# Side-chain requirements of a minibinder interface

The target is a thioredoxin-like fold domain-containing protein from Pseudomonadota.

Target sequence: MYHMPGQTLAKTVAAAALSTTVLWCGMAQAAELVMFEQAGCVYCQRWERDVGALYEKTDEAKALPLRRVDIQQQKMSGIALASPVRFTPTFIVVDNGREIGRITGYSNDNAFWGLLDALAAKLQTAARELNRI

Starting minibinder sequence: QSSYATYAKRLIKMFEDYLELIAAGGSPEEKEDQKNLTEQFYLLFKEDYPGNYYDWIWDWLQSQ

Predicted starting complex, target first:
């Protein structure tokens, strides 16, 4: 009774697999900005007010989408960290799961954007730049 | 896109923000954070531009 839909489609699955392999040549592109934070962190709240509320609308966020991670969960983050994260907020520019650099602490938006811009310039993937801005 | 002049101006502004916190009697935490961030930026700046013209900023920060 329920026999129709599966039969015919099974025959075509094998051919699609080969095409998928070829398309993976550009996979080294998942750069991100990871913010380590924790509840009650006053400077995390200041960053959120000054920067975080608008971050996703920026050109920086297009190149470095934000991911928030609780500092107590850093071992679960999947990132090859250069050293343990000990302070919140700590922002890490990550490329292909590897730490490129970090910003430890937050004072004001000028310091944050300056440091982020300097770290983003170090991305080796021609920084998909991002625009050469 | 960013150049020596752009990064140098940012370093100077960060240092001025630190001096302003000191003058305004900012909290120990605010001053420590701005100091540490200015140091982090100086080190990135020095890595890309290894001249010594701004070493006095680093020396000042270490004296605090």
């Amino acid at each position: 009774m329920y026999h129709m839909p599966g039969q015919t489609l099974a025959k075509t699955v094998a051919a699609a697999a080969l095409s998928t392999t070829v398309l993976w040549c550009g996979m080294a592109q998942a750069a991100e900005l990871v913010m380590f934070e924790q509840a009650g962190c006053v400077y995390c709240q200041r960053w959120e007010r000054d920067v975080g509320a608008l971050y996703e609308k920026t050109d920086e966020a297009k190149a470095l989408p934000l991911r928030r991670v609780d500092i107590q969960q850093q071992k679960m983050s999947g990132i090859a960290l250069a050293s343990p994260v000990r302070f919140t907020p700590t922002f890490i520019v990550v490329d292909n799961g590897r730490e490129i650099g970090r910003i430890t602490g937050y004072s004001n938006d000028n310091a944050f954007w300056g440091l982020l811009d300097a770290l983003a310039a170090k991305l080796q993937t021609a920084a998909r730049e991002l625009n050469r801005i | 896109q960013s150049s020596y002049a752009t990064y140098a101006k940012r370093l100077i502004k960060m240092f001025e923000d630190y001096l302003e916190l000191i003058a305004a009697g900012g909290s120990p935490e605010e001053k420590e954070d701005q100091k540490n961030l200015t140091e982090q930026f100086y080190l990135l700046f020095k890595e890309d531009y290894p001249g010594n013209y701004y070493d006095w900023i680093w020396d000042w920060l270490q004296s605090q």

Every structure and binding outcome here comes from computation, not measurement.

## The contact helices and their polar edges

The first step changes binder aspartate 48 to serine, and with this edit in place predicted binding stays about level. Asp48, on helix 2, forms a salt bridge with target Lys122, whereas the short, neutral serine has no lasting partner. The hydrogen bond from binder Asp17 to target Asn108 and the packing of binder Gln34 against target Ser107 also disappear. These contacts seem dispensable here, but the starting design remains the baseline.

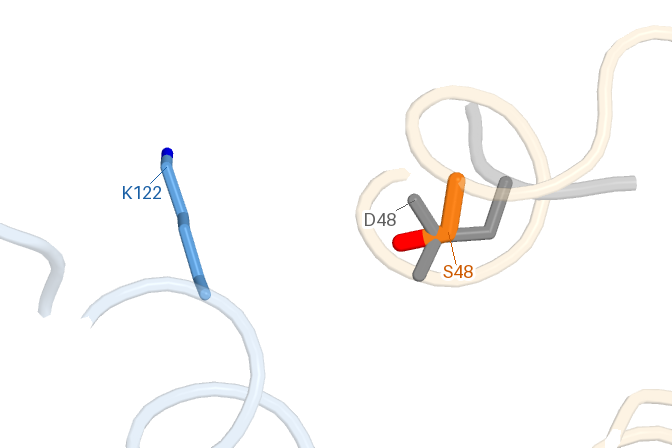
Binder aspartate 48 to serine beside target Lys122, with the old side chain in gray, the new one in orange and the target in blue. Only one of the repeated predictions is pictured each time, with dashes for its possible hydrogen bonds; some don't hold up in repeat predictions, and the text doesn't count them.

The glutamine 40 to glutamate mutation compromises predicted affinity for the target. In the baseline, this helix 2 glutamine rests against target Thr104 and hydrogen-bonds to its backbone; the variant cannot be placed reliably. Glutamate has a similar shape but is charged and lacks the amide's donor group, which suggests that this target strand needs a neutral hydrogen-bond donor.

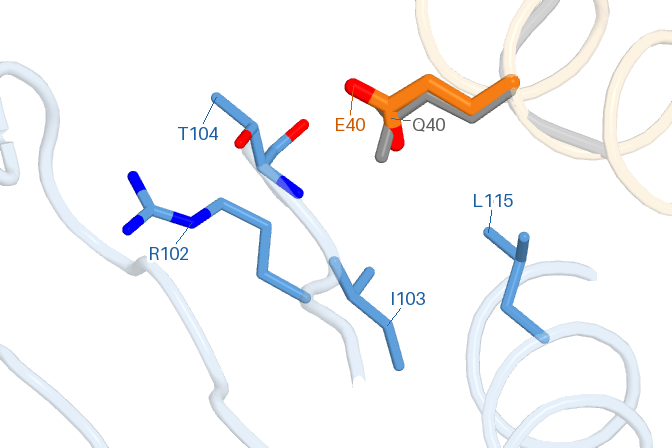
Glutamine 40 to glutamate, superimposed on the baseline pose, with target Arg102, Ile103, Thr104 and Leu115.

The next step models leucine 43 to asparagine, which appears to leave binding essentially unaffected. Although this position lies on binder helix 2, neither side chain consistently reaches the target, which probably explains the tolerance. The baseline keeps leucine.

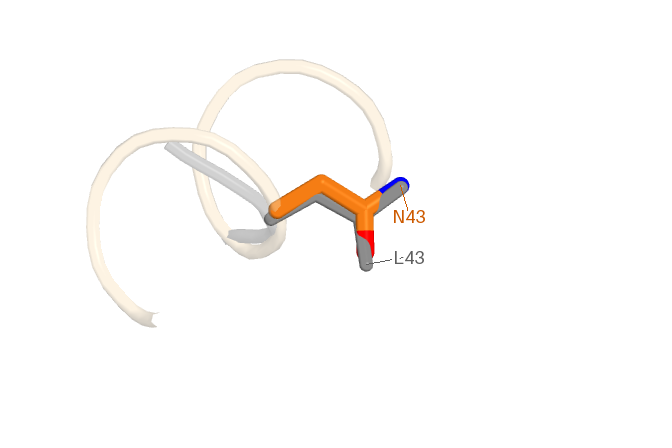
Leucine 43 to asparagine, with no target residue near enough to draw.

A variant combining aspartate 17 to histidine and leucine 37 to glutamine is predicted to be less able to bind the target. Binder Asp17, on helix 1, hydrogen-bonds to target Asn108, while binder Leu37, on helix 2, nestles among target Gly105, Tyr106, Ser107, Ala111 and Leu115. No dependable bound arrangement emerges. Burying a polar amide in the leucine's place is plausibly costly, but this step cannot separate the edits.

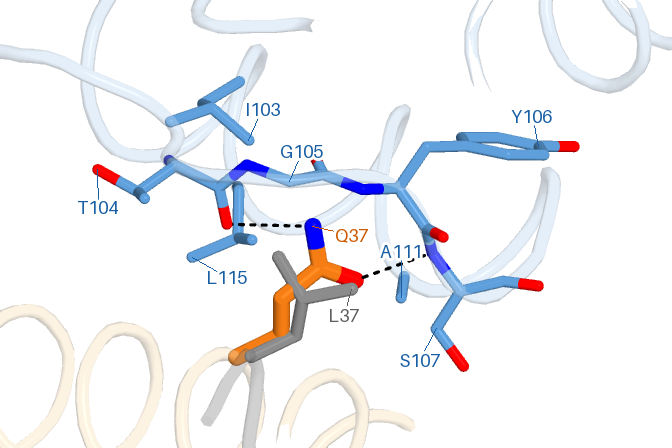
Leucine 37 to glutamine, with target Ile103 through Ser107, Ala111 and Leu115.

For aspartate 17 to tyrosine, the predicted effect on binding is unfavorable. A bulky ring replaces the small carboxylate that bonds to target Asn108, and the binder's placement becomes uncertain. Because that bond vanishes without penalty in the first step, the ring's size or the lost charge may matter more than the bond itself.

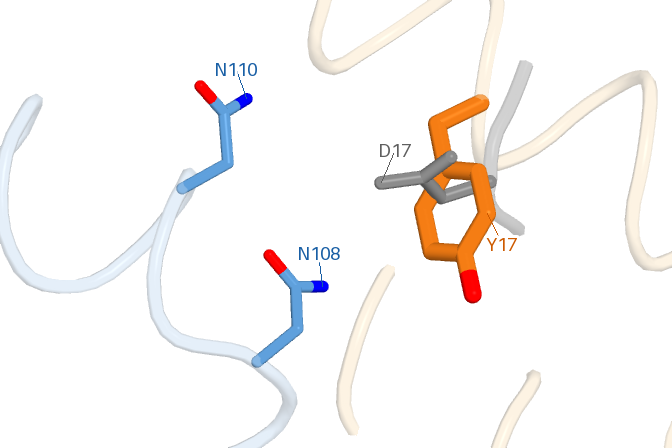
Aspartate 17 to tyrosine beside target Asn108 and Asn110.

## The outlying loops and the hydrophobic center

In terms of predicted binding, glutamine 1 to threonine is neither a gain nor a loss relative to the baseline. Neither residue at the binder's amino terminus holds a persistent contact with the target, so there seems little to disturb. Glutamine stays.

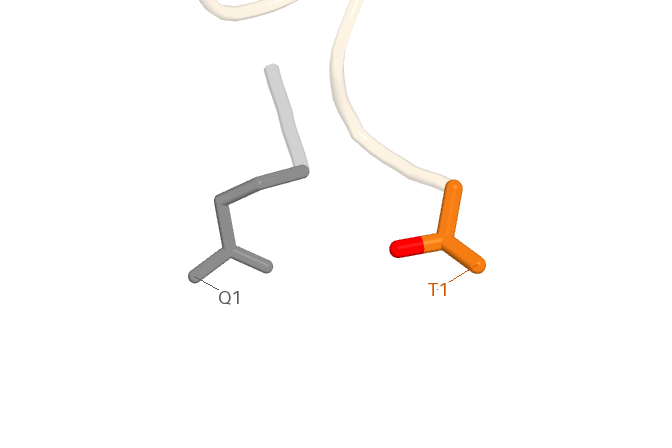
Glutamine 1 to threonine, with the earlier binder superimposed on the new pose and no target residue within drawing range.

With glycine 26 to alanine and glycine 51 to aspartate in place, predicted binding rises sharply, and both edits enter the baseline. These binder loop positions do not engage the target before or after, so direct contacts do not explain the gain. Replacing flexible glycines may steady the fold, though neither edit can be credited alone.

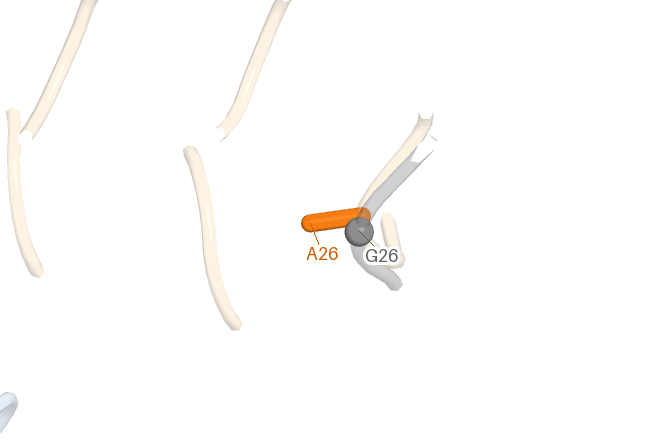
Glycine 26 to alanine, with no target residue close enough to show.

The leucine 44 to valine mutation severely compromises predicted affinity. In the new baseline, Leu44 extends from helix 2 to target Ala118 and Leu119; with valine, the complex is poorly defined. Valine is still hydrophobic, but it is shorter and less suited to a helix, and it may fail to reach this nonpolar patch.

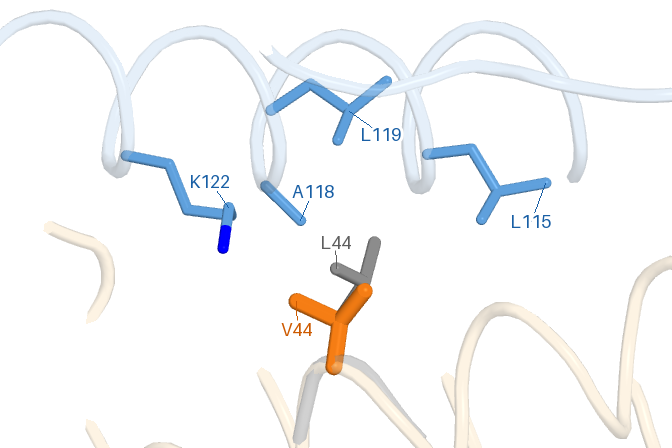
Leucine 44 to valine, overlaid on the baseline pose, with target Leu115, Ala118, Leu119 and Lys122.

Modeled next is leucine 37 to isoleucine, which appears to impair binding greatly. The binder's leucine fits between the target's Gly105 to Ser107 loop and its helical residues Ala111 and Leu115, whereas isoleucine yields no trustworthy placement. The two are isomers, so the likely issue is shape: branching next to the backbone may crowd a site that accepts branching farther out.

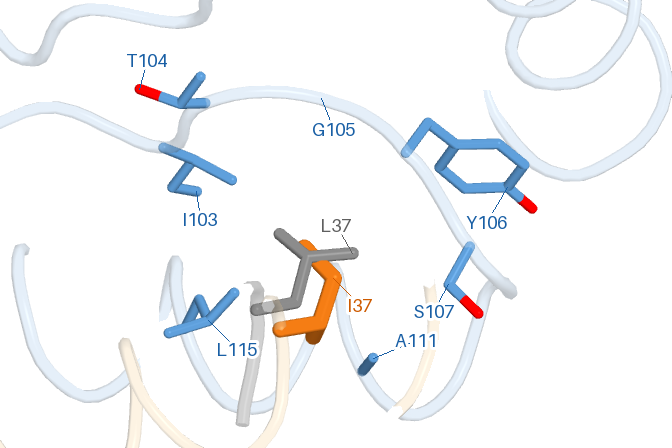
Leucine 37 to isoleucine among target Ile103 through Ser107, Ala111 and Leu115.

Together, isoleucine 12 to leucine and tryptophan 60 to phenylalanine are expected to leave the binder better able to bind, and both are carried forward. The positions lie on helices 1 and 3, respectively, and neither makes sustained contact with the target in either form. Better packing within the binder is possible, but the contacts reveal neither the cause nor the responsible edit.

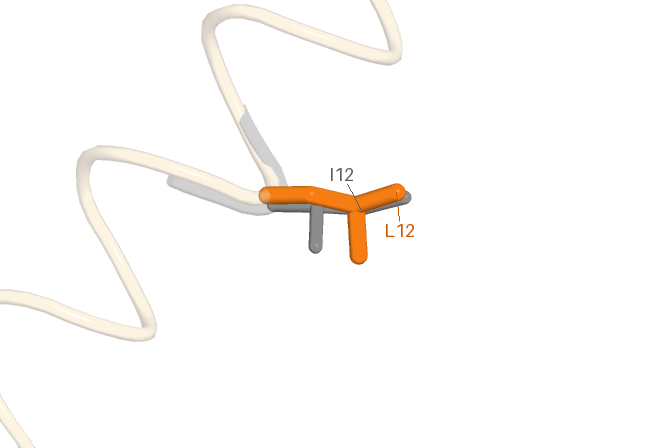
Isoleucine 12 to leucine, with no target residue near enough to appear.

## The face along the target helix

For aspartate 17 to leucine with aspartate 48 to proline, the binding prediction is strongly unfavorable. The baseline aspartates form a hydrogen bond with target Asn108 and a salt bridge with target Lys122, respectively, and the variant has no well-defined pose. Since serine is tolerated at position 48, distortion of helix 2 by proline seems a likelier cause than the missing bridge. A nonpolar leucine facing target Asn108 could also contribute.

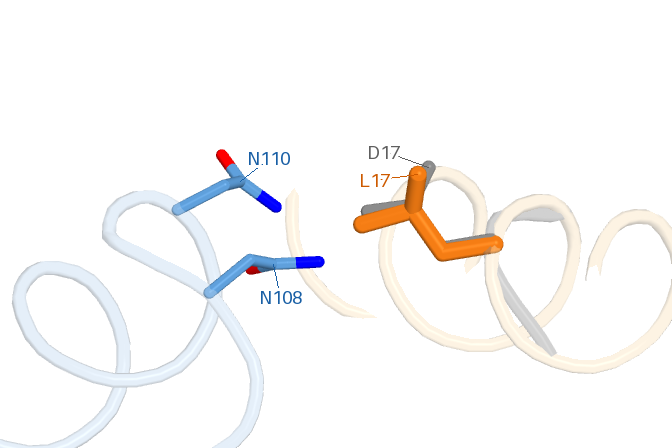
Aspartate 17 to leucine, laid over the baseline pose, with target Asn108 and Asn110.

In terms of computed binding, leucine 37 to isoleucine with phenylalanine 41 to tryptophan is a large setback from the baseline. Binder Phe41 lies against target Gly114 and Leu115, one helical turn from binder Leu37, which also touches that target leucine. The variant's contacts cannot be assigned with confidence. The isoleucine edit is very damaging alone, so the tryptophan's share is unknown.

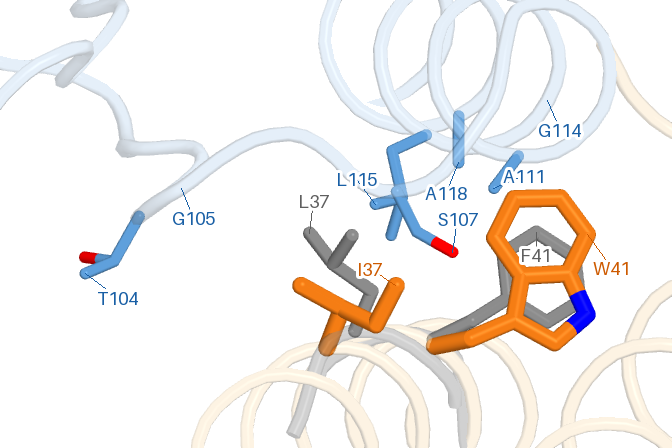
Leucine 37 to isoleucine and phenylalanine 41 to tryptophan, with target residues including Gly105, Ala111, Gly114 and Leu115.

With arginine 10 to lysine and aspartate 17 to alanine in place, predicted binding falls steeply. On binder helix 1, Arg10 leans against target Asp117 and forms a salt bridge with it, while Asp17 bonds to target Asn108. No reliable complex results from the edits. Lysine keeps the charge but lacks arginine's reach and flat guanidinium group, and alanine has no polar side chain; either change could be responsible.

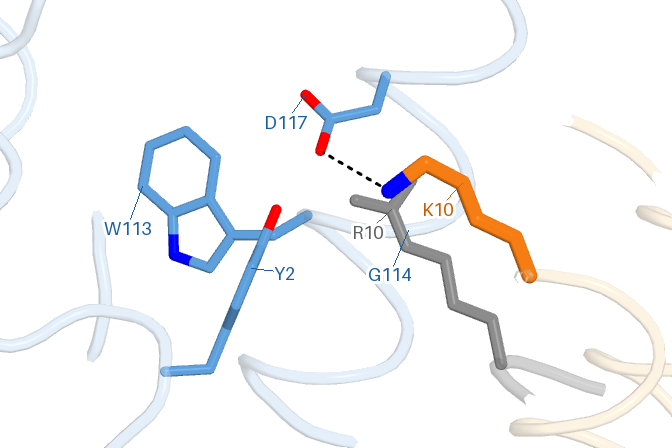
Arginine 10 to lysine, with target Tyr2, Trp113, Gly114 and Asp117.

The double mutation of phenylalanine 41 to tryptophan and glutamate 47 to glutamine heavily compromises predicted affinity. In the baseline, these helix 2 residues respectively cover target Gly114 and Leu115 and pair with target Lys122; how the variant sits is unresolved. The larger indole may not fit against the target helix, and glutamine cannot form a salt bridge. Both tryptophan 41 variants fare poorly, but neither isolates that edit.

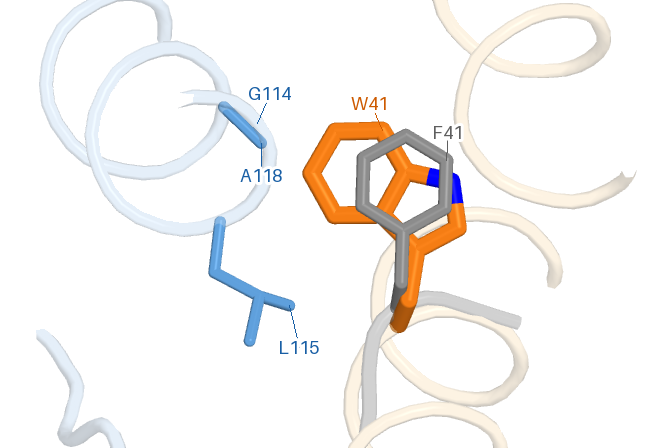
Phenylalanine 41 to tryptophan beside target Gly114, Leu115 and Ala118.

## The amino terminus and the start of helix 2

This step models serine 2 to leucine, which appears to enhance binding substantially and joins the baseline. Serine makes no stable contact, whereas leucine reaches from the binder's terminal loop to target Asp117, Ala118 and Ala121. Binder Gln1 gains a backbone-to-backbone hydrogen bond with target Ala121, and binder Arg10 and Met14 now touch target Gly114. The small alanines probably offer a nonpolar shelf on which leucine anchors the terminus.

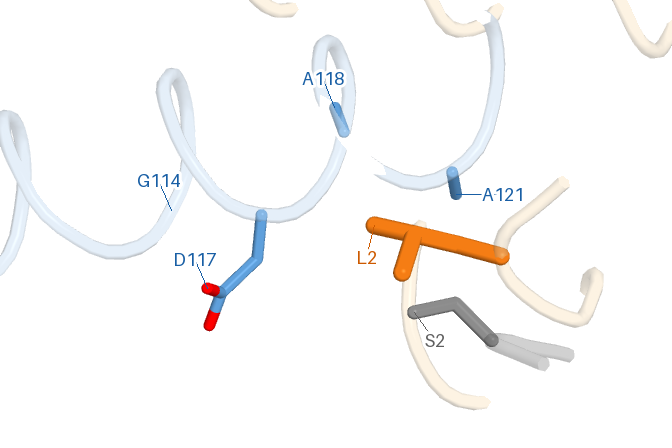
Serine 2 to leucine, with target Gly114, Asp117, Ala118 and Ala121.

The variant with glutamate 30 to glutamine and glutamine 34 to serine is predicted to be less able to bind. On binder helix 2, position 30 only grazes target Tyr43 and Arg46 in either form. Binder Gln34, however, lies against target Ser107 and hydrogen-bonds to it, while the shorter serine scarcely reaches it. Binder Arg10 also loses its packing against target Gly114. The contacts point toward position 34, although the charge removed at position 30 may matter too.

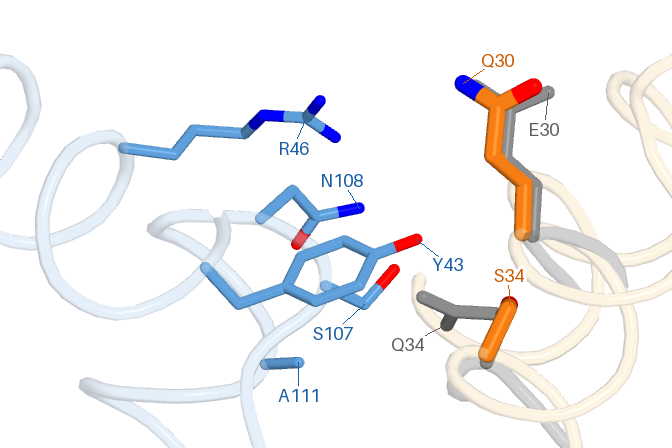
Glutamine 34 to serine and glutamate 30 to glutamine, with target Tyr43, Arg46, Ser107, Asn108 and Ala111.

In terms of predicted binding, glutamine 1 to methionine with glutamine 34 to phenylalanine falls far behind the baseline. Methionine preserves the terminal backbone hydrogen bonds to target Ala121 and Thr125. Phenylalanine loses the bond to target Ser107 and merely brushes target Ser107, Asn108 and Ala111. Binder Arg10 also stops packing against target Gly114 and Asp117, as does binder Met14 against target Gly114. A ring ill suited to this polar loop is the likelier cause, though the edits are not tested separately.

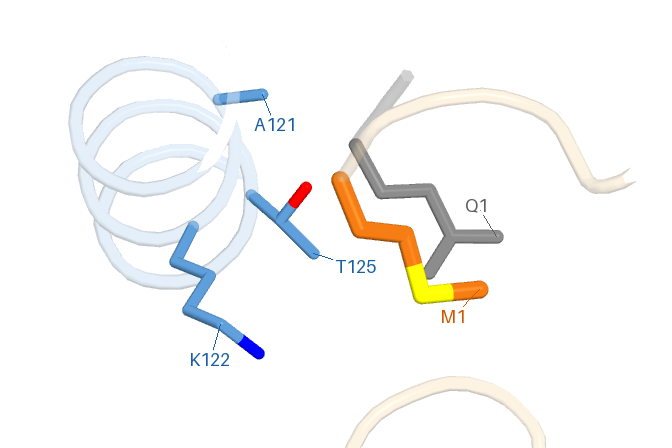
Glutamine 1 to methionine beside target Ala121, Lys122 and Thr125.

## The interface as a whole

The best design in the series carries serine 2 to leucine, isoleucine 12 to leucine, glycine 26 to alanine, glycine 51 to aspartate and tryptophan 60 to phenylalanine. It ranks far above the start in predicted binding, and its interface is modeled with confidence.

Its sequence is: QLSYATYAKRLLKMFEDYLELIAAGASPEEKEDQKNLTEQFYLLFKEDYPDNYYDWIWDFLQSQ

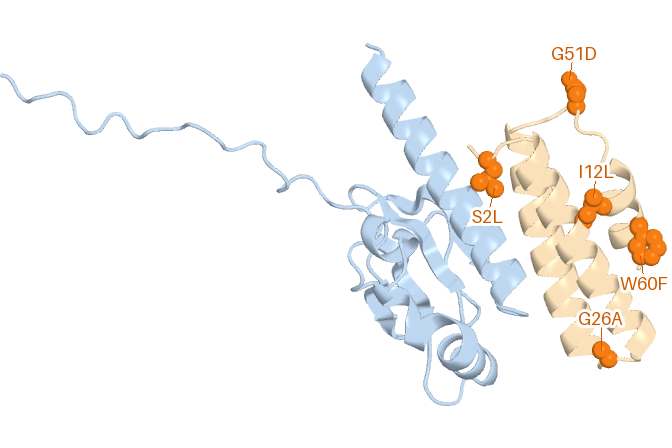
The final complex, with the target in pale blue, the binder in pale orange and side chains that differ from the start as orange spheres.

The predictions favor a binder that lays closely fitted nonpolar side chains along the target helix from Ala111 to Ala121. Binder Leu37, Phe41 and Leu44 form the center, Tyr7 and Met14 add packing, and Leu2 extends the patch. Around them, the favored binder has Gln40 for the backbone of target Thr104, Gln34 for target Ser107, Asp17 for target Asn108 and Arg10 for target Asp117, although the evidence for Gln34 and Arg10 comes from paired edits. Binder Glu47 and Asp48 both pair with target Lys122, but the Asp48 bridge appears expendable. Away from the interface, the two glycine replacements are favored as a pair, as are Leu12 and Phe60.

The predictions argue against branching next to the backbone at binder positions 37 and 44, a carboxylate at 40 and a large ring at 17. With less certainty, they also disfavor a polar residue at 37, tryptophan at 41, proline at 48, and a short or aromatic side chain at 34.